Editing a minibinder against a Paenibacillus RusA endonuclease

The target is a RusA family crossover junction endodeoxyribonuclease from Paenibacillus, or possibly one domain of it. Enzymes of this family cut four-way DNA junctions.

Target sequence: MIKFTVYGEPVAQGRPRASTATGFVKMYDPAKSRHYKDYVRLASREYAPSQPLQGALGLEVIAYRPLTSVIRKSPKKAAAAERGEILPLTSPDADNYLKGITDALKGVMWNDDNQVVDAIVKKRYSAKPRIEISIWEVSA

The site combines a helical face of the target, running from K32 to Y47, with the strand that carries T5 and Y7 and the loop residues G8, E9, V11, K128 and P129. It offers aromatic and aliphatic surface mixed with charges of both signs. The binder has 75 residues and meets this site mainly through its third and fourth helices.

Starting binder sequence: NEFKELVKLLLKVRDNPEEFWEKFEKRLKKLKIDDKKVQKVKNIFKPYGKEIAESDEEEAKHFARVLVRELLRDQ

Backbone model:
């Protein structure tokens, strides 16, 4: 079991839009997604095994987004959000967080993404934005 | 040691980026840190500078340690 936290607002894997003619690409910064993955990769090195893990693996990613101002301003809502009772129903999609983290951990934790046979991703709110990562071996 | 001093200095860039970033880069040049590592760290730092300035001490220290560890890798 490898378990660690990467502090900072999570950044999901970006998807370039086909409609770049509308200037949509200007509102989306793929460099931000790339730099976040680099940051996650650097942070993960402290927890990396001496050799990349072999065999079948499980991965859990919990993306804790910052509280919205409505939630932050209400102590009751902030506490409920921290307990997972108020959930983020807005973009980015959960699978884009998973994709970004999977890409970041390749070559550090494992060499082949096919090794990840169980994958769990969760979106949450927290006063402490972060990603929590858990990796375990799956018994065959 | 250099690790602790660089972390302390990078945290000061968080608090006052206009004043301290130049000091941080000057220190890195004195230590002859590889320019590719410096550019990688700057590229990570730039988009998160405001968030770091507004984060709590634990989060800021974590971020700073990750970056300084990369700067000093193989030094």
């Amino acid at each position: 079991m490898i378990k660690f936290t990467v502090y900072g607002e999570p950044v999901a894997q970006g998807r370039p839009r086909a409609s770049t003619a509308t200037g949509f690409v200007k509102m989306y910064d793929p460099a931000k997604s790339r730099h976040y993955k680099d940051y996650v990769r650097l942070a993960s090195r402290e927890y990396a095994p001496s050799q990349p893990l072999q065999g079948a693996l499980g991965l859990e990613v919990i993306a804790y987004r910052p509280l919205t101002s409505v939630i932050r301003k209400s102590p009751k809502k902030a506490a409920a959000a921290e307990r997972g009772e108020i959930l983020p129903l807005t973009s980015p999609d959960a699978d884009n967080y998973l994709k970004g983290i999977t890409d970041a951990l390749k070559g550090v934790m494992w060499n082949d993404d096919n090794q990840v046979v169980d994958a769990i991703v969760k979106k949450r709110y927290s006063a402490k934005p972060r990603i929590e990562i858990s990796i375990w071996e799956v018994s065959a | 040691n250099e690790f602790k001093e660089l972390v302390k200095l990078l945290l000061k860039v968080r608090d006052n980026p206009e004043e301290f970033w130049e000091k941080f880069e000057k220190r890195l040049k004195k230590l002859k840190i590889d320019d590719k590592k410096v550019q990688k760290v700057k590229n990570i730092f730039k988009p998160y500078g405001k968030e770091i300035a507004e984060s709590d001490e634990e989060e800021a220290k974590h971020f700073a340690r990750v970056l300084v560890r990369e700067l000093l890798r193989d030094q």

All structures and binding outcomes here are computed predictions, and none has been measured. Each variant is made from, and compared with, the best design so far, called the parent.

1. With E51→Q in helix 3 of the binder, the predicted binding verdict is an improvement. The original glutamate lies close to the target's E9, pairing two negative charges. Glutamine is about the same size but neutral, and its amide can donate hydrogen bonds. It packs against the target's G8 and P129 and hydrogen-bonds to the backbone at E9 and P129. The gain probably comes from exchanging a repulsion for a polar fit to these loops. Q51 is carried forward.

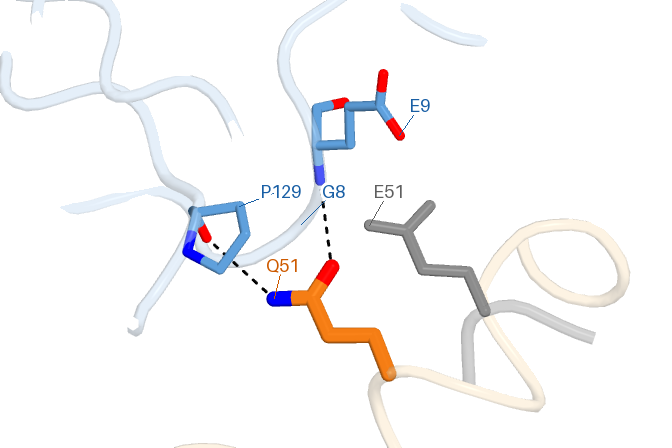
The binder's E51→Q beside target residues G8, E9 and P129, with the old side chain in gray, the new one in orange and the target's residues in blue. Only one of the repeated predictions is pictured each time, with dashes for its possible hydrogen bonds; the text follows the consensus of the predictions, so the two can differ.

2. Carrying Y48→F in helix 3, the binder forms a predicted interaction that roughly matches the parent's. The tyrosine rests against the target's G8, E9, Y36 and Y39 and hydrogen-bonds to the backbone of E9. Phenylalanine, lacking the hydroxyl, gives up E9 but keeps the other packing, while the binder's E58 gains a salt bridge to the target's K128. The ring seems to matter more than the hydroxyl here, although the new salt bridge could mask a small loss. The parent keeps Y48.

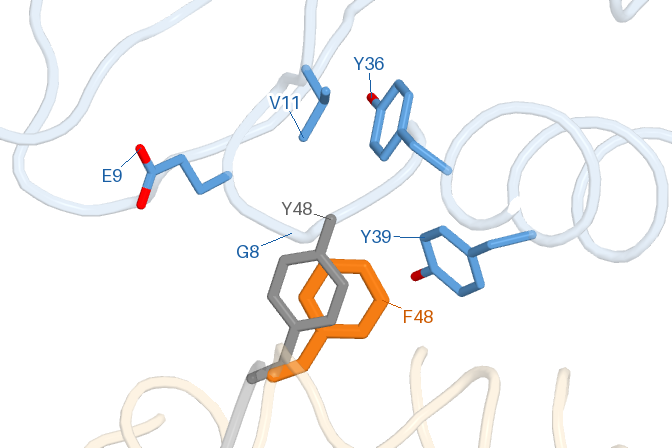
The binder's Y48→F with target residues G8, E9, V11, Y36 and Y39.

3. After E59→L in helix 4, predicted affinity for the target is reduced. The glutamate lies against the target's Y7 and K128, whereas leucine touches only Y7. A hydrophobic side chain might seem a natural partner for a tyrosine ring, but it finds no new contact. Its branched bulk may fit this spot poorly, and the lost contact with K128 may contribute. The edit is dropped.

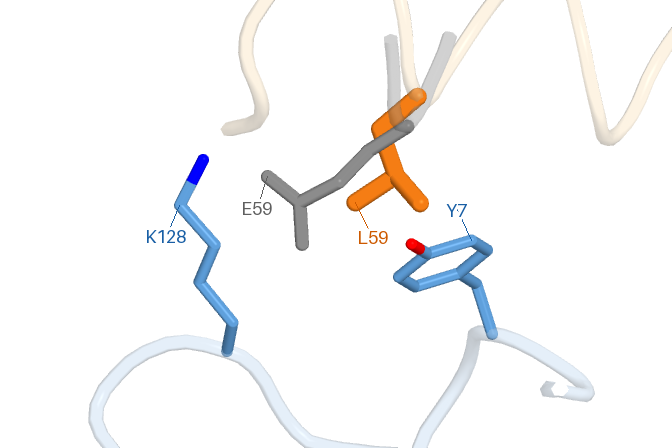
The binder's E59→L with target residues Y7 and K128.

4. The P47→S variant, edited in helix 3, is predicted to bind more strongly than the parent. In the parent, the proline has no stable contact with the target, while serine makes a hydrogen bond to the target's H35. The binder's neighbouring Y48 also shifts, leaving the target's G8 and E9 to pack on V11 and H35 and hydrogen-bond to the backbone of K32. Serine supplies both a hydroxyl and the backbone NH that proline lacks, so the benefit may come from the new bond, a better-seated helix, or both. S47 joins the parent.

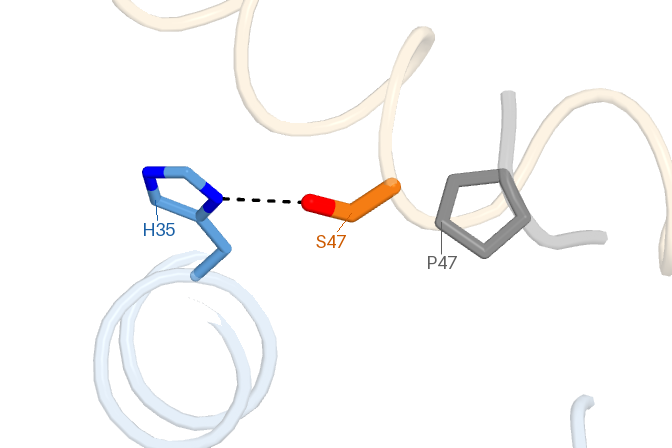
The binder's P47→S with target residue H35.

5. With Y48→F and E59→A together, the modelled verdict is better binding. The binder's Y48 packs on the target's V11, H35 and Y36 and hydrogen-bonds to the backbone of K32 and Y36. F48 loses those bonds but keeps the packing and also lies against K32. In helix 4, alanine retains the contact that E59 makes with the target's Y7, suggesting that a small side chain is enough there. Neither edit can take the credit alone: Y48→F was neutral earlier, but in a parent whose ring sat differently. Both are carried forward.

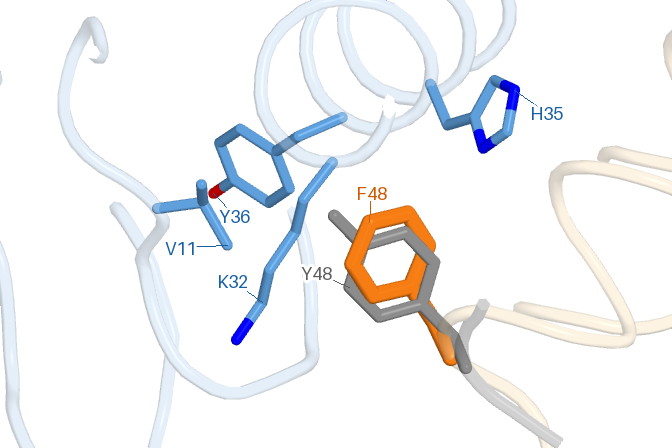
The binder's Y48→F with target residues V11, K32, H35 and Y36.

6. Bearing E70→R in helix 4, the binder makes a far weaker predicted interaction than the parent does. The glutamate packs on the target's L42 and forms a salt bridge with its R45. Arginine keeps the packing but loses the bridge, and brings a positive charge toward a positive target residue. That reversal is a likely cause, and it is not offset by the binder's K40 moving away from R45. E70 stays.

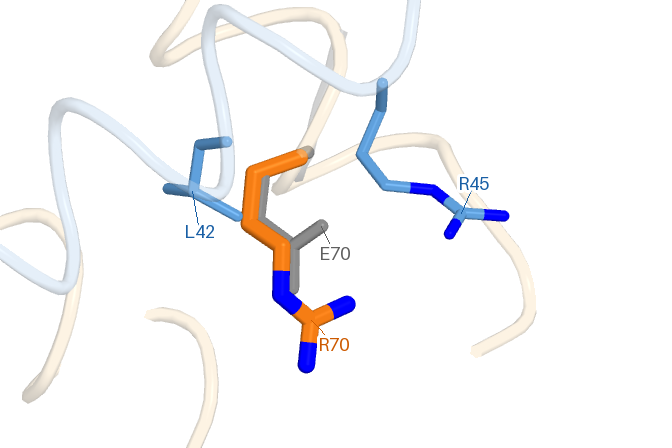
The binder's E70→R with target residues L42 and R45.

7. Computed affinity after E70→T is lower than the parent's. Threonine still touches the target's L42, but it is short and uncharged and cannot make the salt bridge to R45. Elsewhere, the binder's K40 again moves away from R45, and its Q51 loses contact with the target's G8. Since a neutral residue also costs binding in the model, the glutamate appears to contribute something beyond simply not being positive. The parent is unchanged.

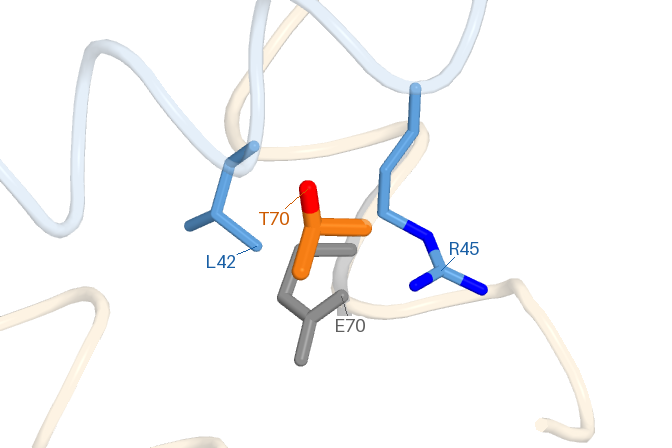
The binder's E70→T with target residues L42 and R45.

8. The L28→A variant, edited in helix 2, is expected to bind less strongly than the parent. Neither side chain has a lasting contact with the target, and the only interface change is added packing of the binder's S47 on the target's H35. The contacts do not explain the loss. One possibility is that the leucine helps hold the binder's own helices in place. L28 is retained.

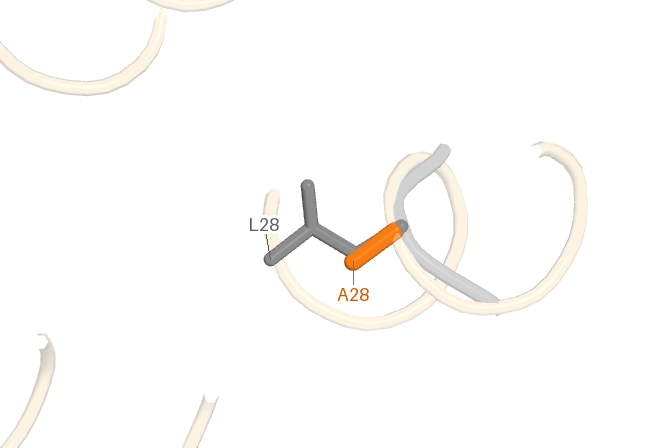
The binder's L28→A, with no target residue close enough to be drawn.

9. For E70→L, the predicted verdict is much worse binding. Leucine packs on the target's L42, as glutamate does, but offers no charge to R45. The binder's D56 also loses its salt bridge to the target's K128, while its K40 leaves R45 and its S47 gains packing on H35. Arginine, threonine and leucine all keep the L42 contact and all fall short, which points to the carboxylate as the useful feature at position 70. The edit is discarded.

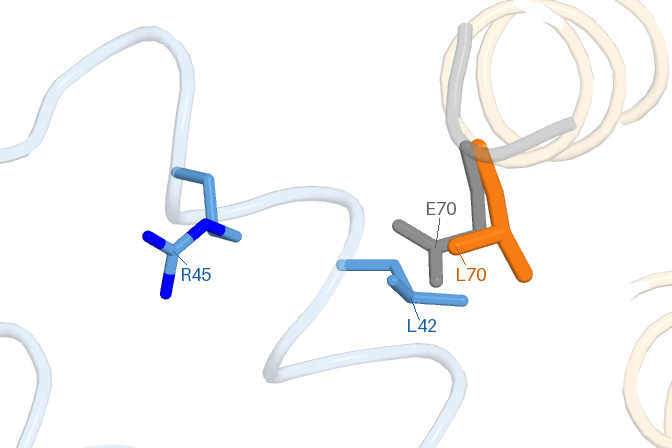
The binder's E70→L with target residues L42 and R45.

10. Carrying R69→L in helix 4, the binder forms a modelled interaction on a par with the parent's. The arginine makes a salt bridge with the target's E46, which leucine only grazes. However, the binder's R65, a helical turn away, takes up a bridge to E46 and may compensate. The binder's K40 and E70 both lose their contact with the target's R45 without an overall penalty, so that one salt bridge may not be the whole reason glutamate suits position 70. The parent keeps R69.

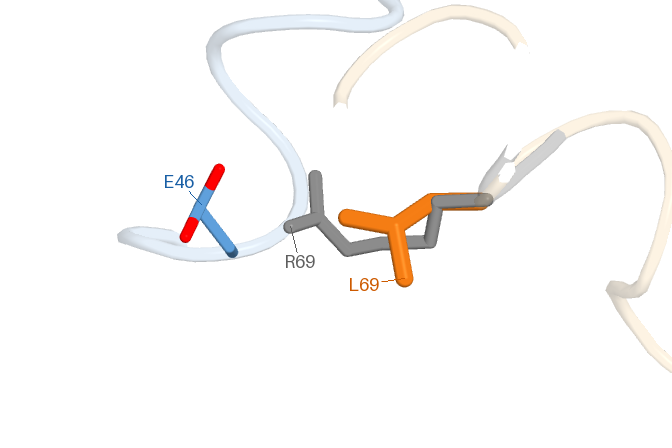
The binder's R69→L with target residue E46.

11. Predicted affinity after K40→T in helix 3 is essentially unchanged. The lysine packs on the target's D38 but also sits near the like charge of R45. Threonine removes that clash of charges and hardly reaches D38. The two effects may cancel, or both may be minor. K40 remains.

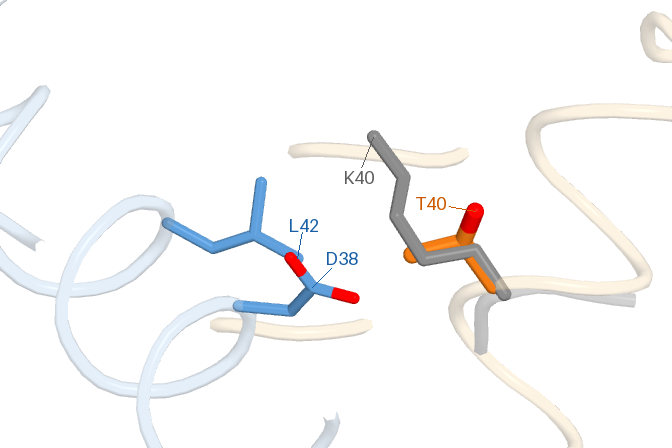
The binder's K40→T with target residues D38 and L42.

12. The S55→L variant, edited in helix 3, binds more strongly than the parent in the prediction. Serine makes no consistent contact with the target, but the longer leucine reaches the target's P129 and packs against it. A proline ring is a nonpolar surface, and covering it with an aliphatic side chain plausibly extends the interface without sacrificing an existing contact. L55 is carried forward.

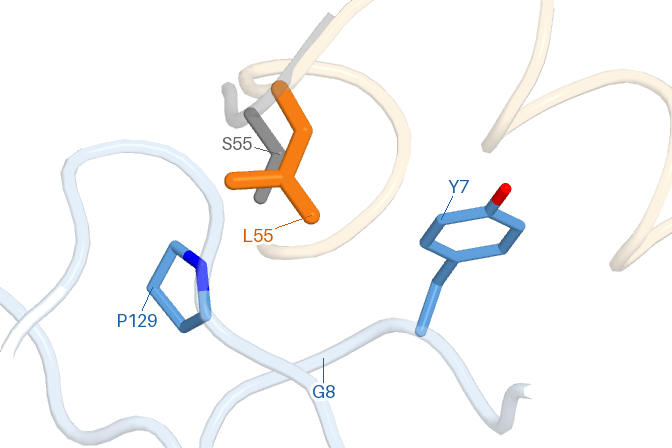
The binder's S55→L with target residues Y7, G8 and P129.

13. With K40→L, the computed verdict is that binding holds steady. Leucine keeps the lysine's packing on the target's D38 and adds contact with L42, which the binder's I44 now touches too. The extra packing brings no clear benefit. Lysine, threonine and leucine all fare similarly, so position 40 looks tolerant. The edit is not kept.

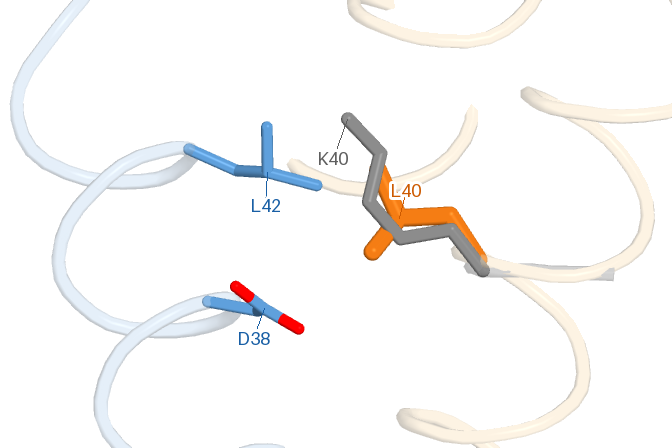
The binder's K40→L with target residues D38 and L42.

14. Carrying E57→D and H62→S, both in helix 4, the binder is predicted to interact about as well as the parent. Neither acid at position 57 is in regular contact with the target. Serine at 62 still packs on the target's Y7, as histidine does, and the binder's E58 gains a hydrogen bond to that tyrosine. The histidine ring seems dispensable in this combination, though the edits are not tested separately. Neither is adopted.

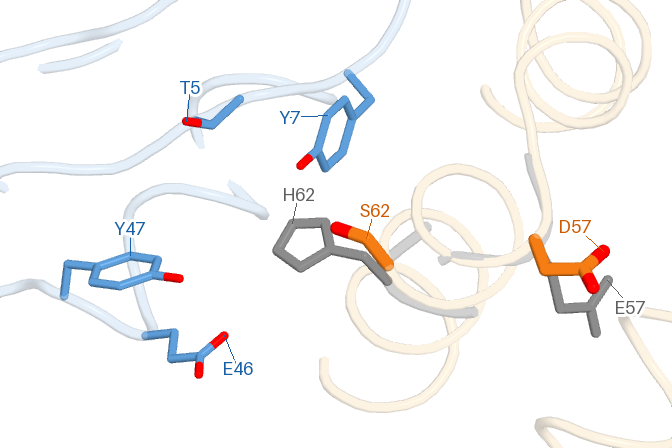
The binder's H62→S and E57→D with target residues T5, Y7, E46 and Y47.

15. After F20→E in helix 2, expected affinity stays about the same. Replacing an aromatic ring with an acid is a drastic chemical change, but neither residue holds a contact with the target, which may be why it has little effect. This outcome says little about the stability of the binder on its own. F20 stays.

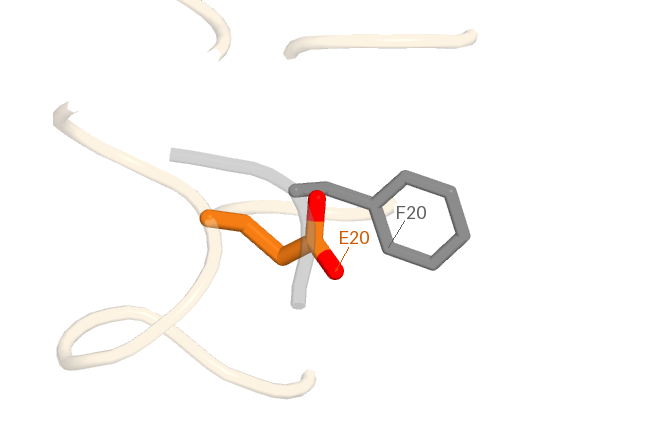
The binder's F20→E, with no target residue close enough to be drawn.

16. The V66→F variant, edited in helix 4, is predicted to bind far less strongly than the parent. Valine nestles against the target's Y39, L42 and A43. Phenylalanine keeps A43 but loses Y39 and L42, reaching toward the target's E46 and Y47 instead. New packing elsewhere, of the binder's F48, L55 and R73 on the target's V11, K128 and R45 respectively, does not rescue it. The ring is probably too large for the hollow that valine fills. V66 is retained.

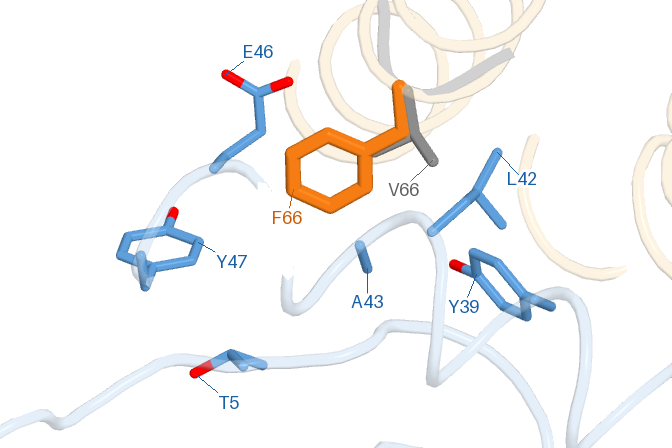
The binder's V66→F with target residues T5, Y39, L42, A43, E46 and Y47.

The best design overall is variant 12, which carries P47→S, Y48→F, E51→Q, S55→L and E59→A. It is predicted to bind far better than the starting design, and its interface is modelled with confidence.

Final binder sequence: NEFKELVKLLLKVRDNPEEFWEKFEKRLKKLKIDDKKVQKVKNIFKSFGKQIAELDEEAAKHFARVLVRELLRDQ

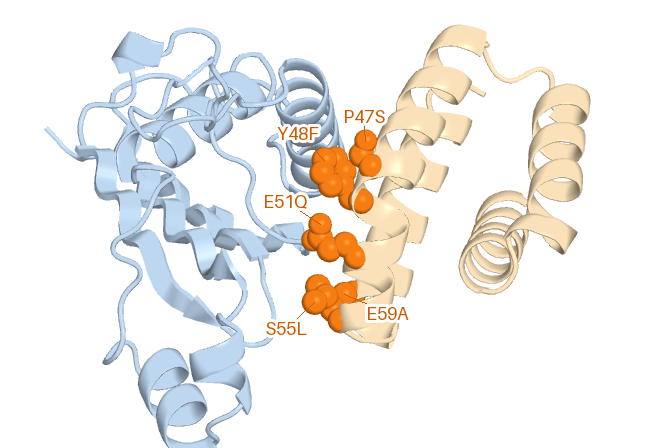
The whole final complex, with the target in pale blue, the binder in pale orange and the side chains that differ from the start as orange spheres.

Against this target, the predictions favor a hydrophobic center with closely fitted side chains. The binder's compact V66 sits on the target's Y39, L42 and A43, and its I44, I52 and F63, none of them varied here, also pack on Y39. Along helix 3, the predictions favor serine at 47 to hydrogen-bond with the target's H35, a neutral amide at 51 for the backbone of E9, and leucine at 55 to cover P129. An aromatic ring at 48 lies on the target's K32, H35 and Y36, and alanine at 59 suffices against Y7, although F48 and A59 show a gain only as a pair.

Among the binder's charged positions, glutamate at 70, near the target's L42 and R45, is preferred to every replacement tried, even though its salt bridge is absent from the final model. The binder's D56 and E58 pair with the target's K128, and its R69 pairs with E46, a role that R65 seems able to take over. Binder positions 20, 40, 57 and 62 tolerate the edits tried. The predictions argue against an acid at 51 beside the target's E9, proline at 47, leucine at 59, a large ring at 66, giving up the glutamate at 70, and trimming L28 to alanine, even though that residue makes no stable contact with the target.